# Side-chain replacements in a minibinder against an Hpt domain-containing protein

The target was an Hpt domain-containing protein from Eubacteriales: MNIKDVYTELGEDTELVLARFGGNASLLERFVRKFEDDPTYGNLMKSLEDKDYPEIERGAHTLKGVAANLGLNRLSKAAAAIVGAVREDKIDKIPEFSEAMSAEYGNVMKCIAGLDTSV

The starting design was a 73-residue helical minibinder: MSRGERAFEEMARRSDLSEEARQQIREMVQSAGGPRYDSPMLRELFAARIELLLQSGLSEESAEALREFARAI

Modelled complex:
């Protein structure tokens, strides 16, 4: 599975994402692999466990930005929902939004793991 | 207006970037939610996407304005 297949399997607009990176599939793949090792998600999950709401907002805002720039729009929107919940003091919604984000992050990581089978 | 947004507006005023290039940079700054907090990933993403714009055949004046913007954010 190549980088284009990853974005297609994730339900993203593959050609739009690729155009954002100048049509450079190798550059996009390099950043997607760097994202696999990026600590933002893990730090956010720690903050959610600790119920540290200022840090939850900060971490979710960062993940929203990273995912958006990588064209991982489903993940970005899931992180944005958490930012909104903290800002609007809708704390009771955070467990639901966190679960949705974790599911989408799992999908992203599963698809990235498939890169090793591509040509 | 965030620091990144102010730097963008100053750069845009000085340069002859296309409307499409200006909008792409504006969205990039806004999607990050302002200046890079503690995210080396966002910094690298910004640098890479800005470098692609610098390679797109900008005038020398616009390229210099974009480089100044990149150093300011």
């Amino acid at each position: 599975m190549n980088i284009k297949d990853v974005y297609t399997e994730l339900g993203e607009d593959t050609e739009l994402v690729l155009a954002r990176f100048g049509g450079n599939a190798s550059l996009l793949e390099r950043f997607v692999r760097k994202f696999e090792d990026d600590p933002t998600y893990g730090n956010l999950m720690k903050s959610l466990e600790d119920k540290d709401y200022p840090e939850i907002e900060r971490g979710a805002h960062t993940l929203k930005g990273v995912a958006a720039n990588l064209g991982l729009n489903r993940l970005s929107k899931a992180a944005a929902a958490i930012v909104g919940a903290v800002r609007e003091d809708k704390i009771d919604k955070i467990p639901e939004f966190s679960e949705a984000m974790s599911a989408e992050y799992g999908n992203v990581m599963k698809c990235i793991a498939g890169l090793d089978t591509s040509v | 207006m965030s620091r990144g947004e102010r730097a963008f507006e100053e750069m845009a005023r000085r340069s002859d970037l296309s409307e499409e290039a200006r909008q792409q940079i504006r969205e990039m700054v806004q999607s990050a939610g302002g200046p890079r907090y503690d995210s080396p990933m966002l910094r690298e993403l910004f640098a890479a996407r800005i470098e692609l714009l610098l390679q797109s055949g900008l005038s020398e004046e616009s390229a210099e304005a974009l480089r100044e913007f990149a150093r300011a954010i």

The site centred on a hydrophobic patch formed by target Phe21, Leu27, Phe31, Phe35, Val66 and Leu70, bordered by Arg20, Lys34, Asp38 and Asn69. The binder's third helix lay across it. Every structure, and every gain, loss or lack of change described here, was estimated by computation rather than measured.

## Round 1: D38G and E44L

Binder Asp38, in a loop, grazed target Arg58, while Glu44 in helix 3 lay against target Phe31 and formed a salt bridge with Lys34. As a result of D38G and E44L, predicted affinity was neither gained nor lost, and the starting design stayed.

Gly38 made no steady contact. Leu44 kept target Phe31 but gave up the salt bridge, and binder Leu45 reached target Val66. The bridge may have been dispensable, or its loss offset.

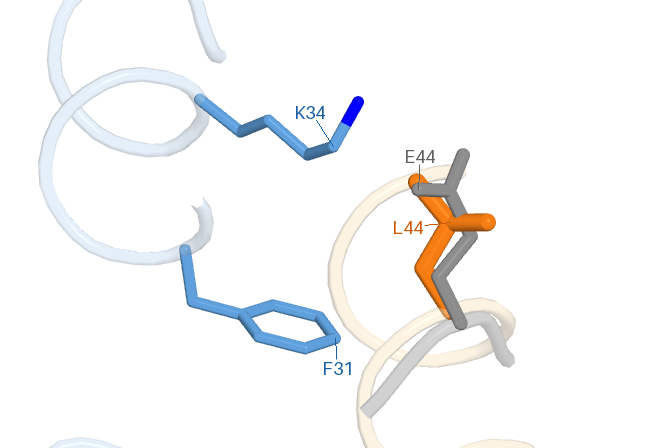
E44L beside target Phe31 and Lys34, with the old side chain gray, the new one orange and target residues blue. Each close-up shows one of several predicted models, with close polar atoms joined by dashes; the text follows the consensus of the predictions, so the two can differ.

## Round 2: M28I and L45M

Binder Met28 in helix 2 brushed target Asn69, and Leu45 in helix 3 sat against target Phe21, Phe31 and Leu70. Introducing M28I and L45M left predicted binding about the same, and neither was kept.

Ile28 had no lasting contact, while Met45 added target Val66 and Asn69 to leucine's partners. Touching more residues did not by itself make a better design.

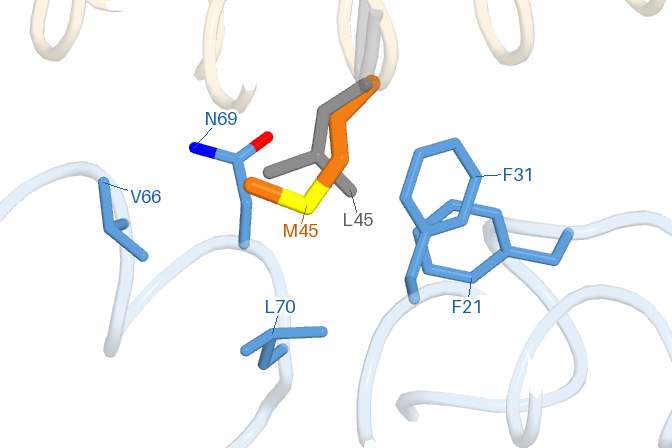
L45M among target Phe21, Phe31, Val66, Asn69 and Leu70.

## Round 3: D38R and L45I

These replacements revisited binder Asp38, near target Arg58, and binder Leu45, on the hydrophobic patch. D38R and L45I, when placed in the starting design, shifted predicted binding very favorably, and both were carried forward.

Ile45 kept leucine's partners and added target Asn69, while Arg38 only grazed target Thr62. Neighbouring binder Tyr37 gained packing against target Glu57 and a backbone hydrogen bond to Thr62, although binder Met41 lost target Leu70. A better-seated loop or a better fit for branched isoleucine could have contributed, but neither replacement was tested alone.

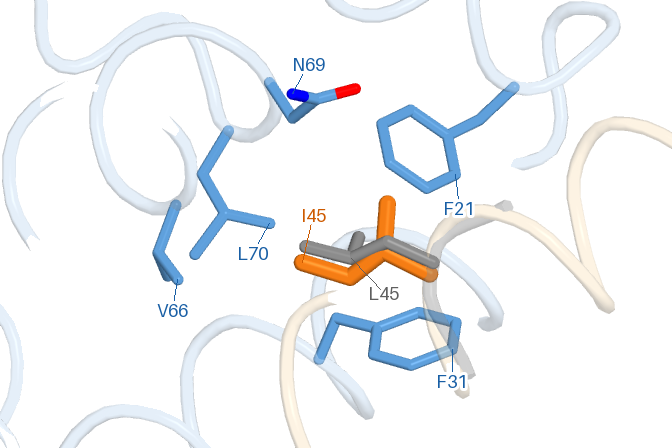
L45I with target Phe21, Phe31, Val66, Asn69 and Leu70.

## Round 4: S2T

Binder Ser2, in the N-terminal loop, had no steady contact with the target. Introduced into the best design so far, S2T produced no net change in predicted binding and was dropped.

Thr2 also stayed clear of the target, which probably explained the result. Binder Ile45 lost its contact with target Phe21 at no evident cost.

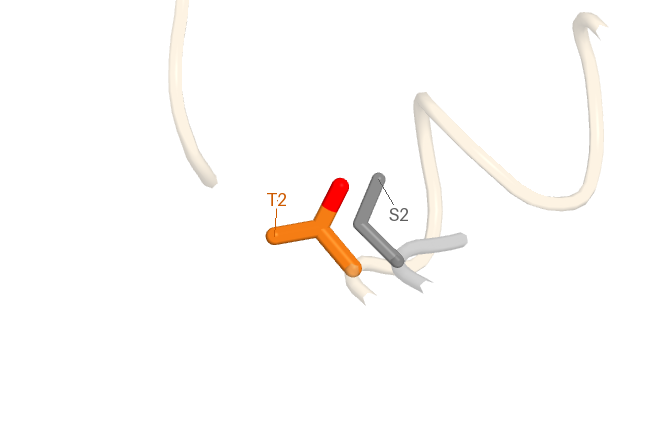
S2T, with no target residue close enough to be drawn.

## Round 5: L52V and E61R

Binder Leu52 in helix 3 rested on target Phe21 and Leu27, whereas Glu61 in helix 4 had no steady partner on the target. The short version for L52V and E61R was better predicted binding, and both were kept.

The smaller Val52 held only target Phe21, Arg61 stayed off the interface, and binder Ile45 lost Phe21. These contacts did not explain the gain, and the two replacements' effects could not be separated.

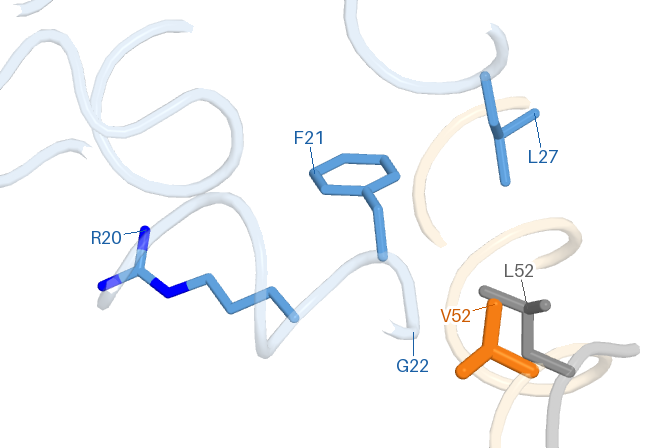
L52V near target Arg20, Phe21, Gly22 and Leu27.

## Round 6: M41L

Binder Met41 in helix 3 nestled among target Phe31, Lys34, Phe35, Asp38 and Val66. M41L had no appreciable consequence for modelled complex formation, so methionine stayed.

Leu41 touched the same residues, suggesting that this pocket could accept another hydrophobic side chain of similar size.

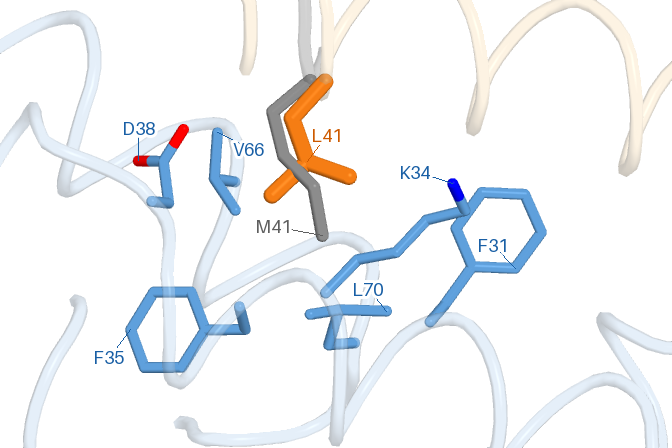
M41L among target Phe31, Lys34, Phe35, Asp38, Val66 and Leu70.

## Round 7: M41L and V52A

The replacement of binder Met41 in its pocket was repeated, now with a shortening of Val52, which touched target Phe21. As a result of M41L and V52A, computed affinity neither rose nor fell, and the pair was set aside.

Leu41 again preserved the pocket contacts, Ala52 still reached target Phe21, and binder Ile45 regained that ring. Position 52 appeared to need little bulk.

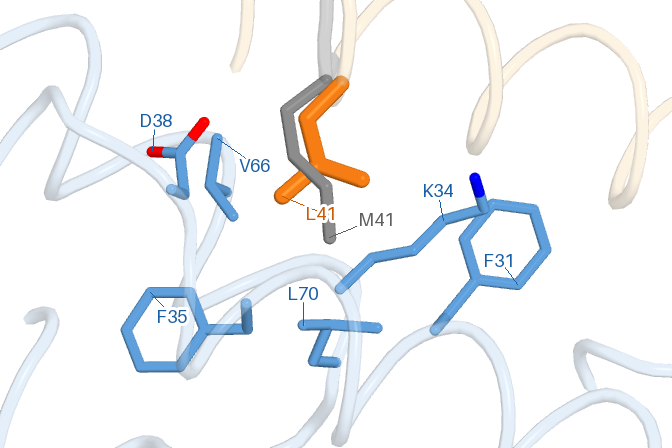
M41L with target Phe31, Lys34, Phe35, Asp38, Val66 and Leu70.

## Round 8: M41N and I45S

Binder Met41 filled the pocket beside target Phe31 and Phe35, and Ile45 covered target Phe31, Asn69 and Leu70. Introducing M41N and I45S lowered predicted binding sharply, and both were discarded.

The binder could no longer be placed on the target with confidence, so no new contacts could be assigned. Small polar side chains probably could not cover the hydrophobic patch, and burying them would have cost their hydrogen bonds to water.

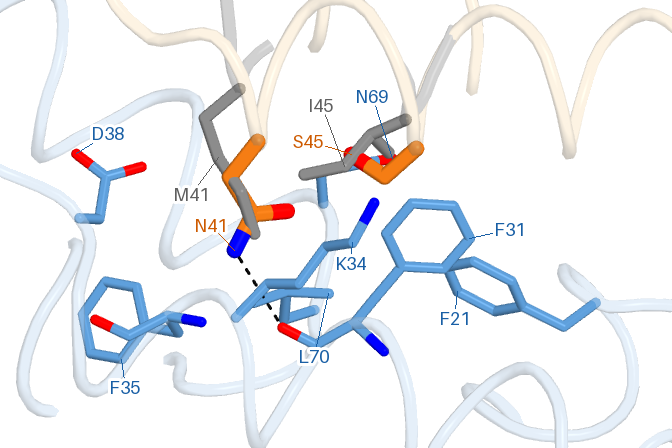
M41N and I45S with target Phe21, Phe31, Lys34, Phe35, Asp38, Asn69 and Leu70.

## Round 9: S31D

Binder Ser31 in helix 2 formed a hydrogen bond with target Asn69. S31D, when placed in the best design so far, shifted predicted binding unfavorably, and serine was retained.

Asp31 lay against target Ala68 without that hydrogen bond. Exchanging a paired hydroxyl for a charge beside a nonpolar residue was the likely cost.

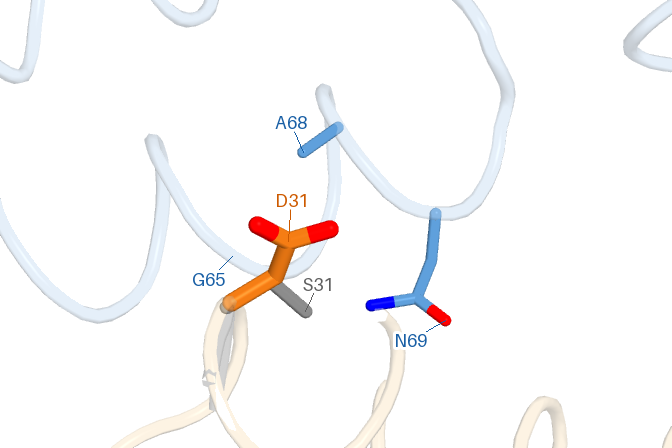
S31D beside target Gly65, Ala68 and Asn69.

## Round 10: A48M and V52Q

In binder helix 3, Ala48 touched target Phe31 and Val52 touched target Phe21. Introduced into the best design so far, A48M and V52Q produced a loss in predicted binding and were not kept.

Met48 spread across target Phe21, Leu27 and Phe31, and Gln52 met Phe21 and Gly22, but binder Arg49 lost Phe21. The longer side chains may have crowded this edge, or glutamine's amide may have suited the aromatic surface poorly.

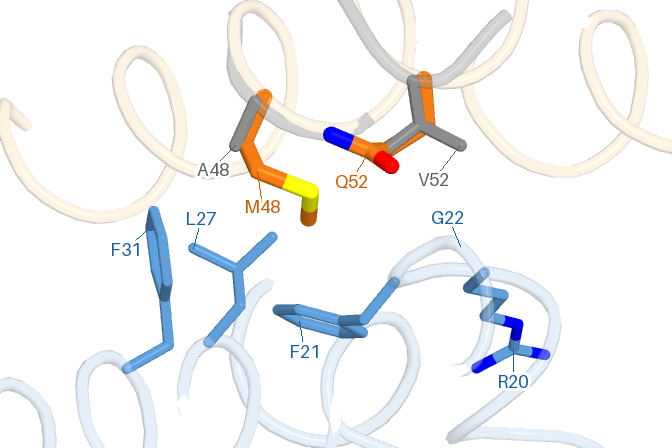
V52Q and A48M near target Arg20, Phe21, Gly22, Leu27 and Phe31.

## Round 11: S39Q

Binder Ser39, in the loop before helix 3, lightly touched target Thr40, Thr62 and Val66. The short version for S39Q was much worse predicted binding, so serine stayed.

Gln39 hydrogen-bonded to target Thr40 and pressed against Thr62, and binder Ser31, Leu42 and Ile45 picked up contacts. However, binder Tyr37 lost its packing with target Glu57 and its backbone hydrogen bond to Thr62. The larger side chain probably unseated the loop, outweighing its own new bond.

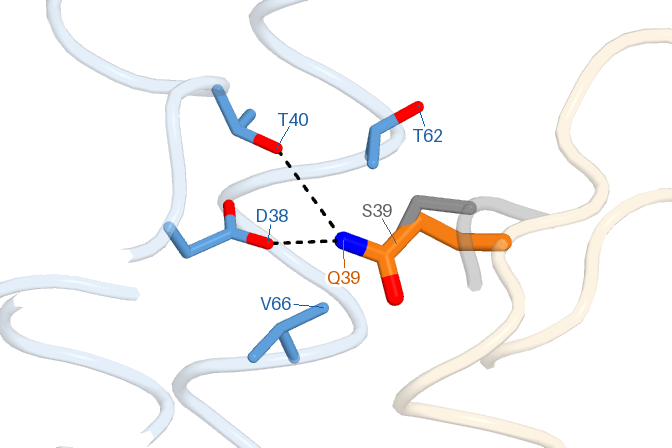
S39Q among target Asp38, Thr40, Thr62 and Val66.

## Round 12: Q24K and A32K

In binder helix 2, Gln24 skimmed target Ala19 and Arg20, and Ala32 grazed target His61. The consequence of Q24K and A32K for modelled complex formation was a loss, and neither was carried forward.

Lys24 had no steady contact, and Lys32 still only grazed target His61. Binder Leu42 and Ile45 gained contacts, but Tyr37 lost its backbone hydrogen bond to target Thr62. That loss, or added positive charge near target Arg20, may have been responsible.

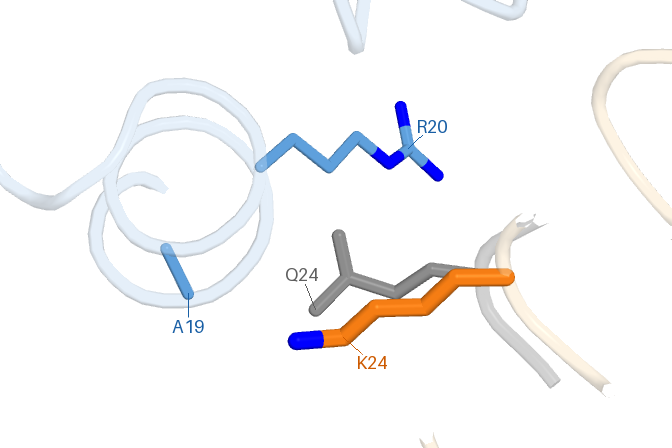
Q24K beside target Ala19 and Arg20.

## Round 13: S39N and L42I

Binder Ser39 sat close to target Thr40, Thr62 and Val66, and Leu42 in helix 3 leaned on that same valine. As a result of S39N and L42I, a large amount of predicted affinity was lost, and both were rejected.

Asn39 lay against target Thr62 and Val66, Ile42 kept Val66, and binder Ile45 regained target Phe21, so the contacts offered no clear cause. A shortage of room at position 39 would have agreed with round 11, but branching at position 42 could also have mattered.

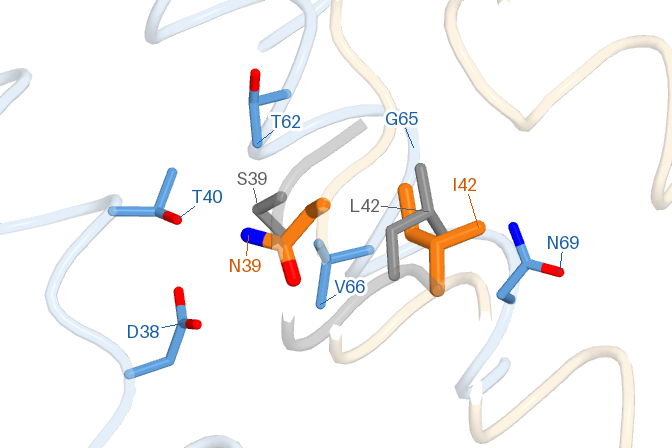
S39N and L42I with target Asp38, Thr40, Thr62, Gly65, Val66 and Asn69.

## Round 14: G4L

Binder Gly4 in helix 1 made no lasting contact with the target. Introducing G4L raised predicted binding, and it joined the best design so far.

Leu4 was also away from the interface, so contacts did not account for the gain. Leucine favors helices much more than flexible glycine does, and it may have steadied the binder's own fold.

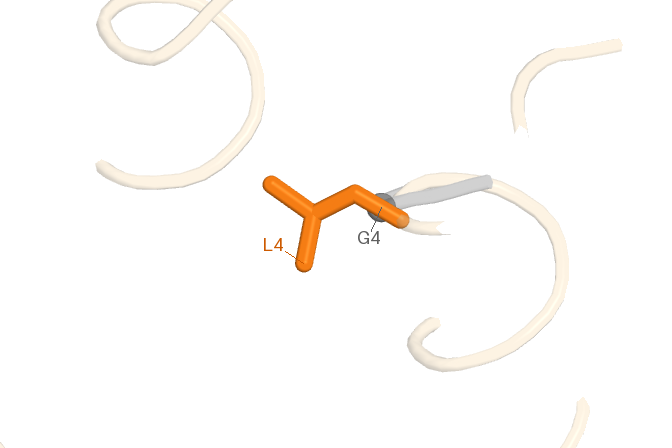
G4L, with no target residue near enough to be shown.

## Round 15: M41I

Binder Met41 still contacted target Phe31, Lys34, Phe35, Asp38 and Val66. M41I, when placed in the best design so far, shifted predicted binding very unfavorably and was discarded.

Ile41 lost target Phe31 and Asp38. In the binder's loop, Arg36 lost target Arg58, and Tyr37 lost both its packing and its hydrogen bond with target Glu57. Because leucine had been tolerated, shape was the likely problem: isoleucine branches next to the backbone and may have fitted the pocket poorly, disturbing the loop too.

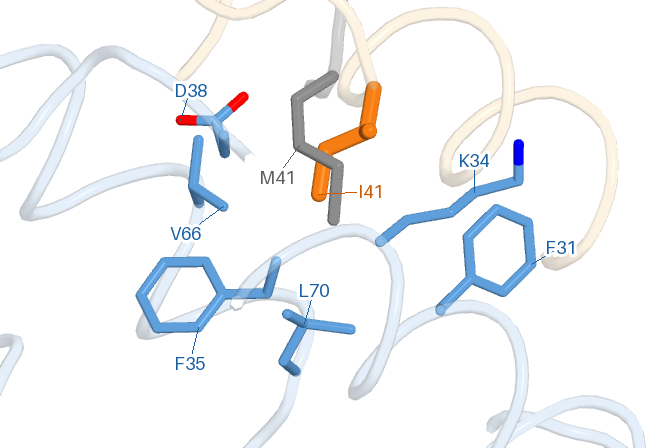
M41I among target Phe31, Lys34, Phe35, Asp38, Val66 and Leu70.

## Round 16: Q24V and E44Q

Binder Gln24 brushed target Ala19 and Arg20, while Glu44 touched target Phe31 and paired with Lys34. Introduced into the best design so far, Q24V and E44Q produced a loss in predicted binding, and neither was kept.

Val24 had no steady contact, and Gln44 kept target Phe31 without the salt bridge. That bridge had also disappeared in round 1 with no net penalty, so it was an uncertain explanation. Losing Gln24, as in round 12, may have contributed.

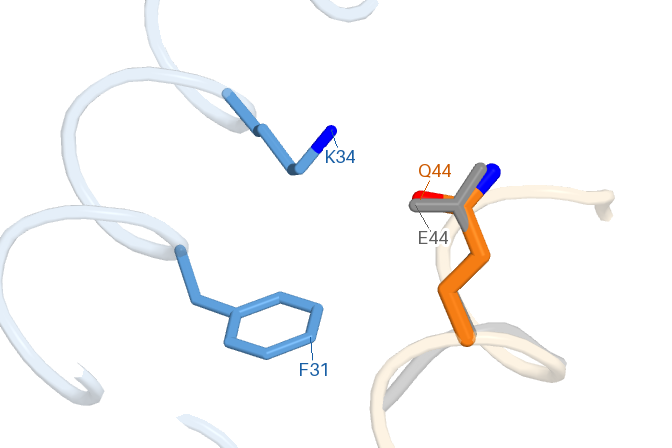
E44Q beside target Phe31 and Lys34.

## The final design and what the target wanted

The best design overall carried G4L, D38R, L45I, L52V and E61R, and was predicted to bind far better than the start, with a confidently modelled interface.

Its sequence was: MSRLERAFEEMARRSDLSEEARQQIREMVQSAGGPRYRSPMLREIFAARIEVLLQSGLSERSAEALREFARAI

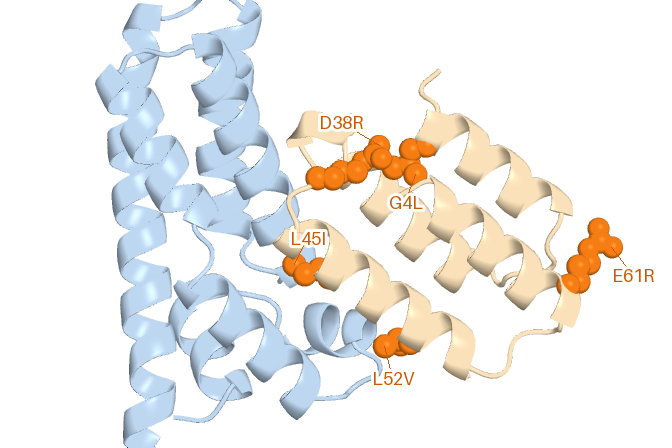
The whole final complex, with the target pale blue, the binder pale orange and side chains that differ from the start as orange spheres.

The predictions favored a hydrophobic face on binder helix 3, covering target Phe21, Phe31, Phe35, Val66 and Leu70. Binder position 41 suited methionine or leucine, alongside Leu42 and a hydrophobic residue at 45, isoleucine in the best design. Small nonpolar side chains sufficed at 48 and 52.

Around that face, the favored design kept its polar contacts. Binder Ser31 and Arg49 hydrogen-bonded to target Asn69, and binder Glu44 paired with target Lys34. In the loop, a small Ser39 appeared to let binder Tyr37 hydrogen-bond to target Glu57, Arg87 and Thr62. Away from the interface, leucine was preferred to glycine at position 4.

The predictions disfavored isoleucine at binder position 41, glutamine at 39 and aspartate at 31, each tested alone. Paired replacements also argued against small polar residues at 41 and 45, longer ones at 48 and 52, Asn39 with Ile42 and, less certainly, replacing Gln24. Overall, they favored a close hydrophobic fit and an undisturbed loop over simply adding contacts.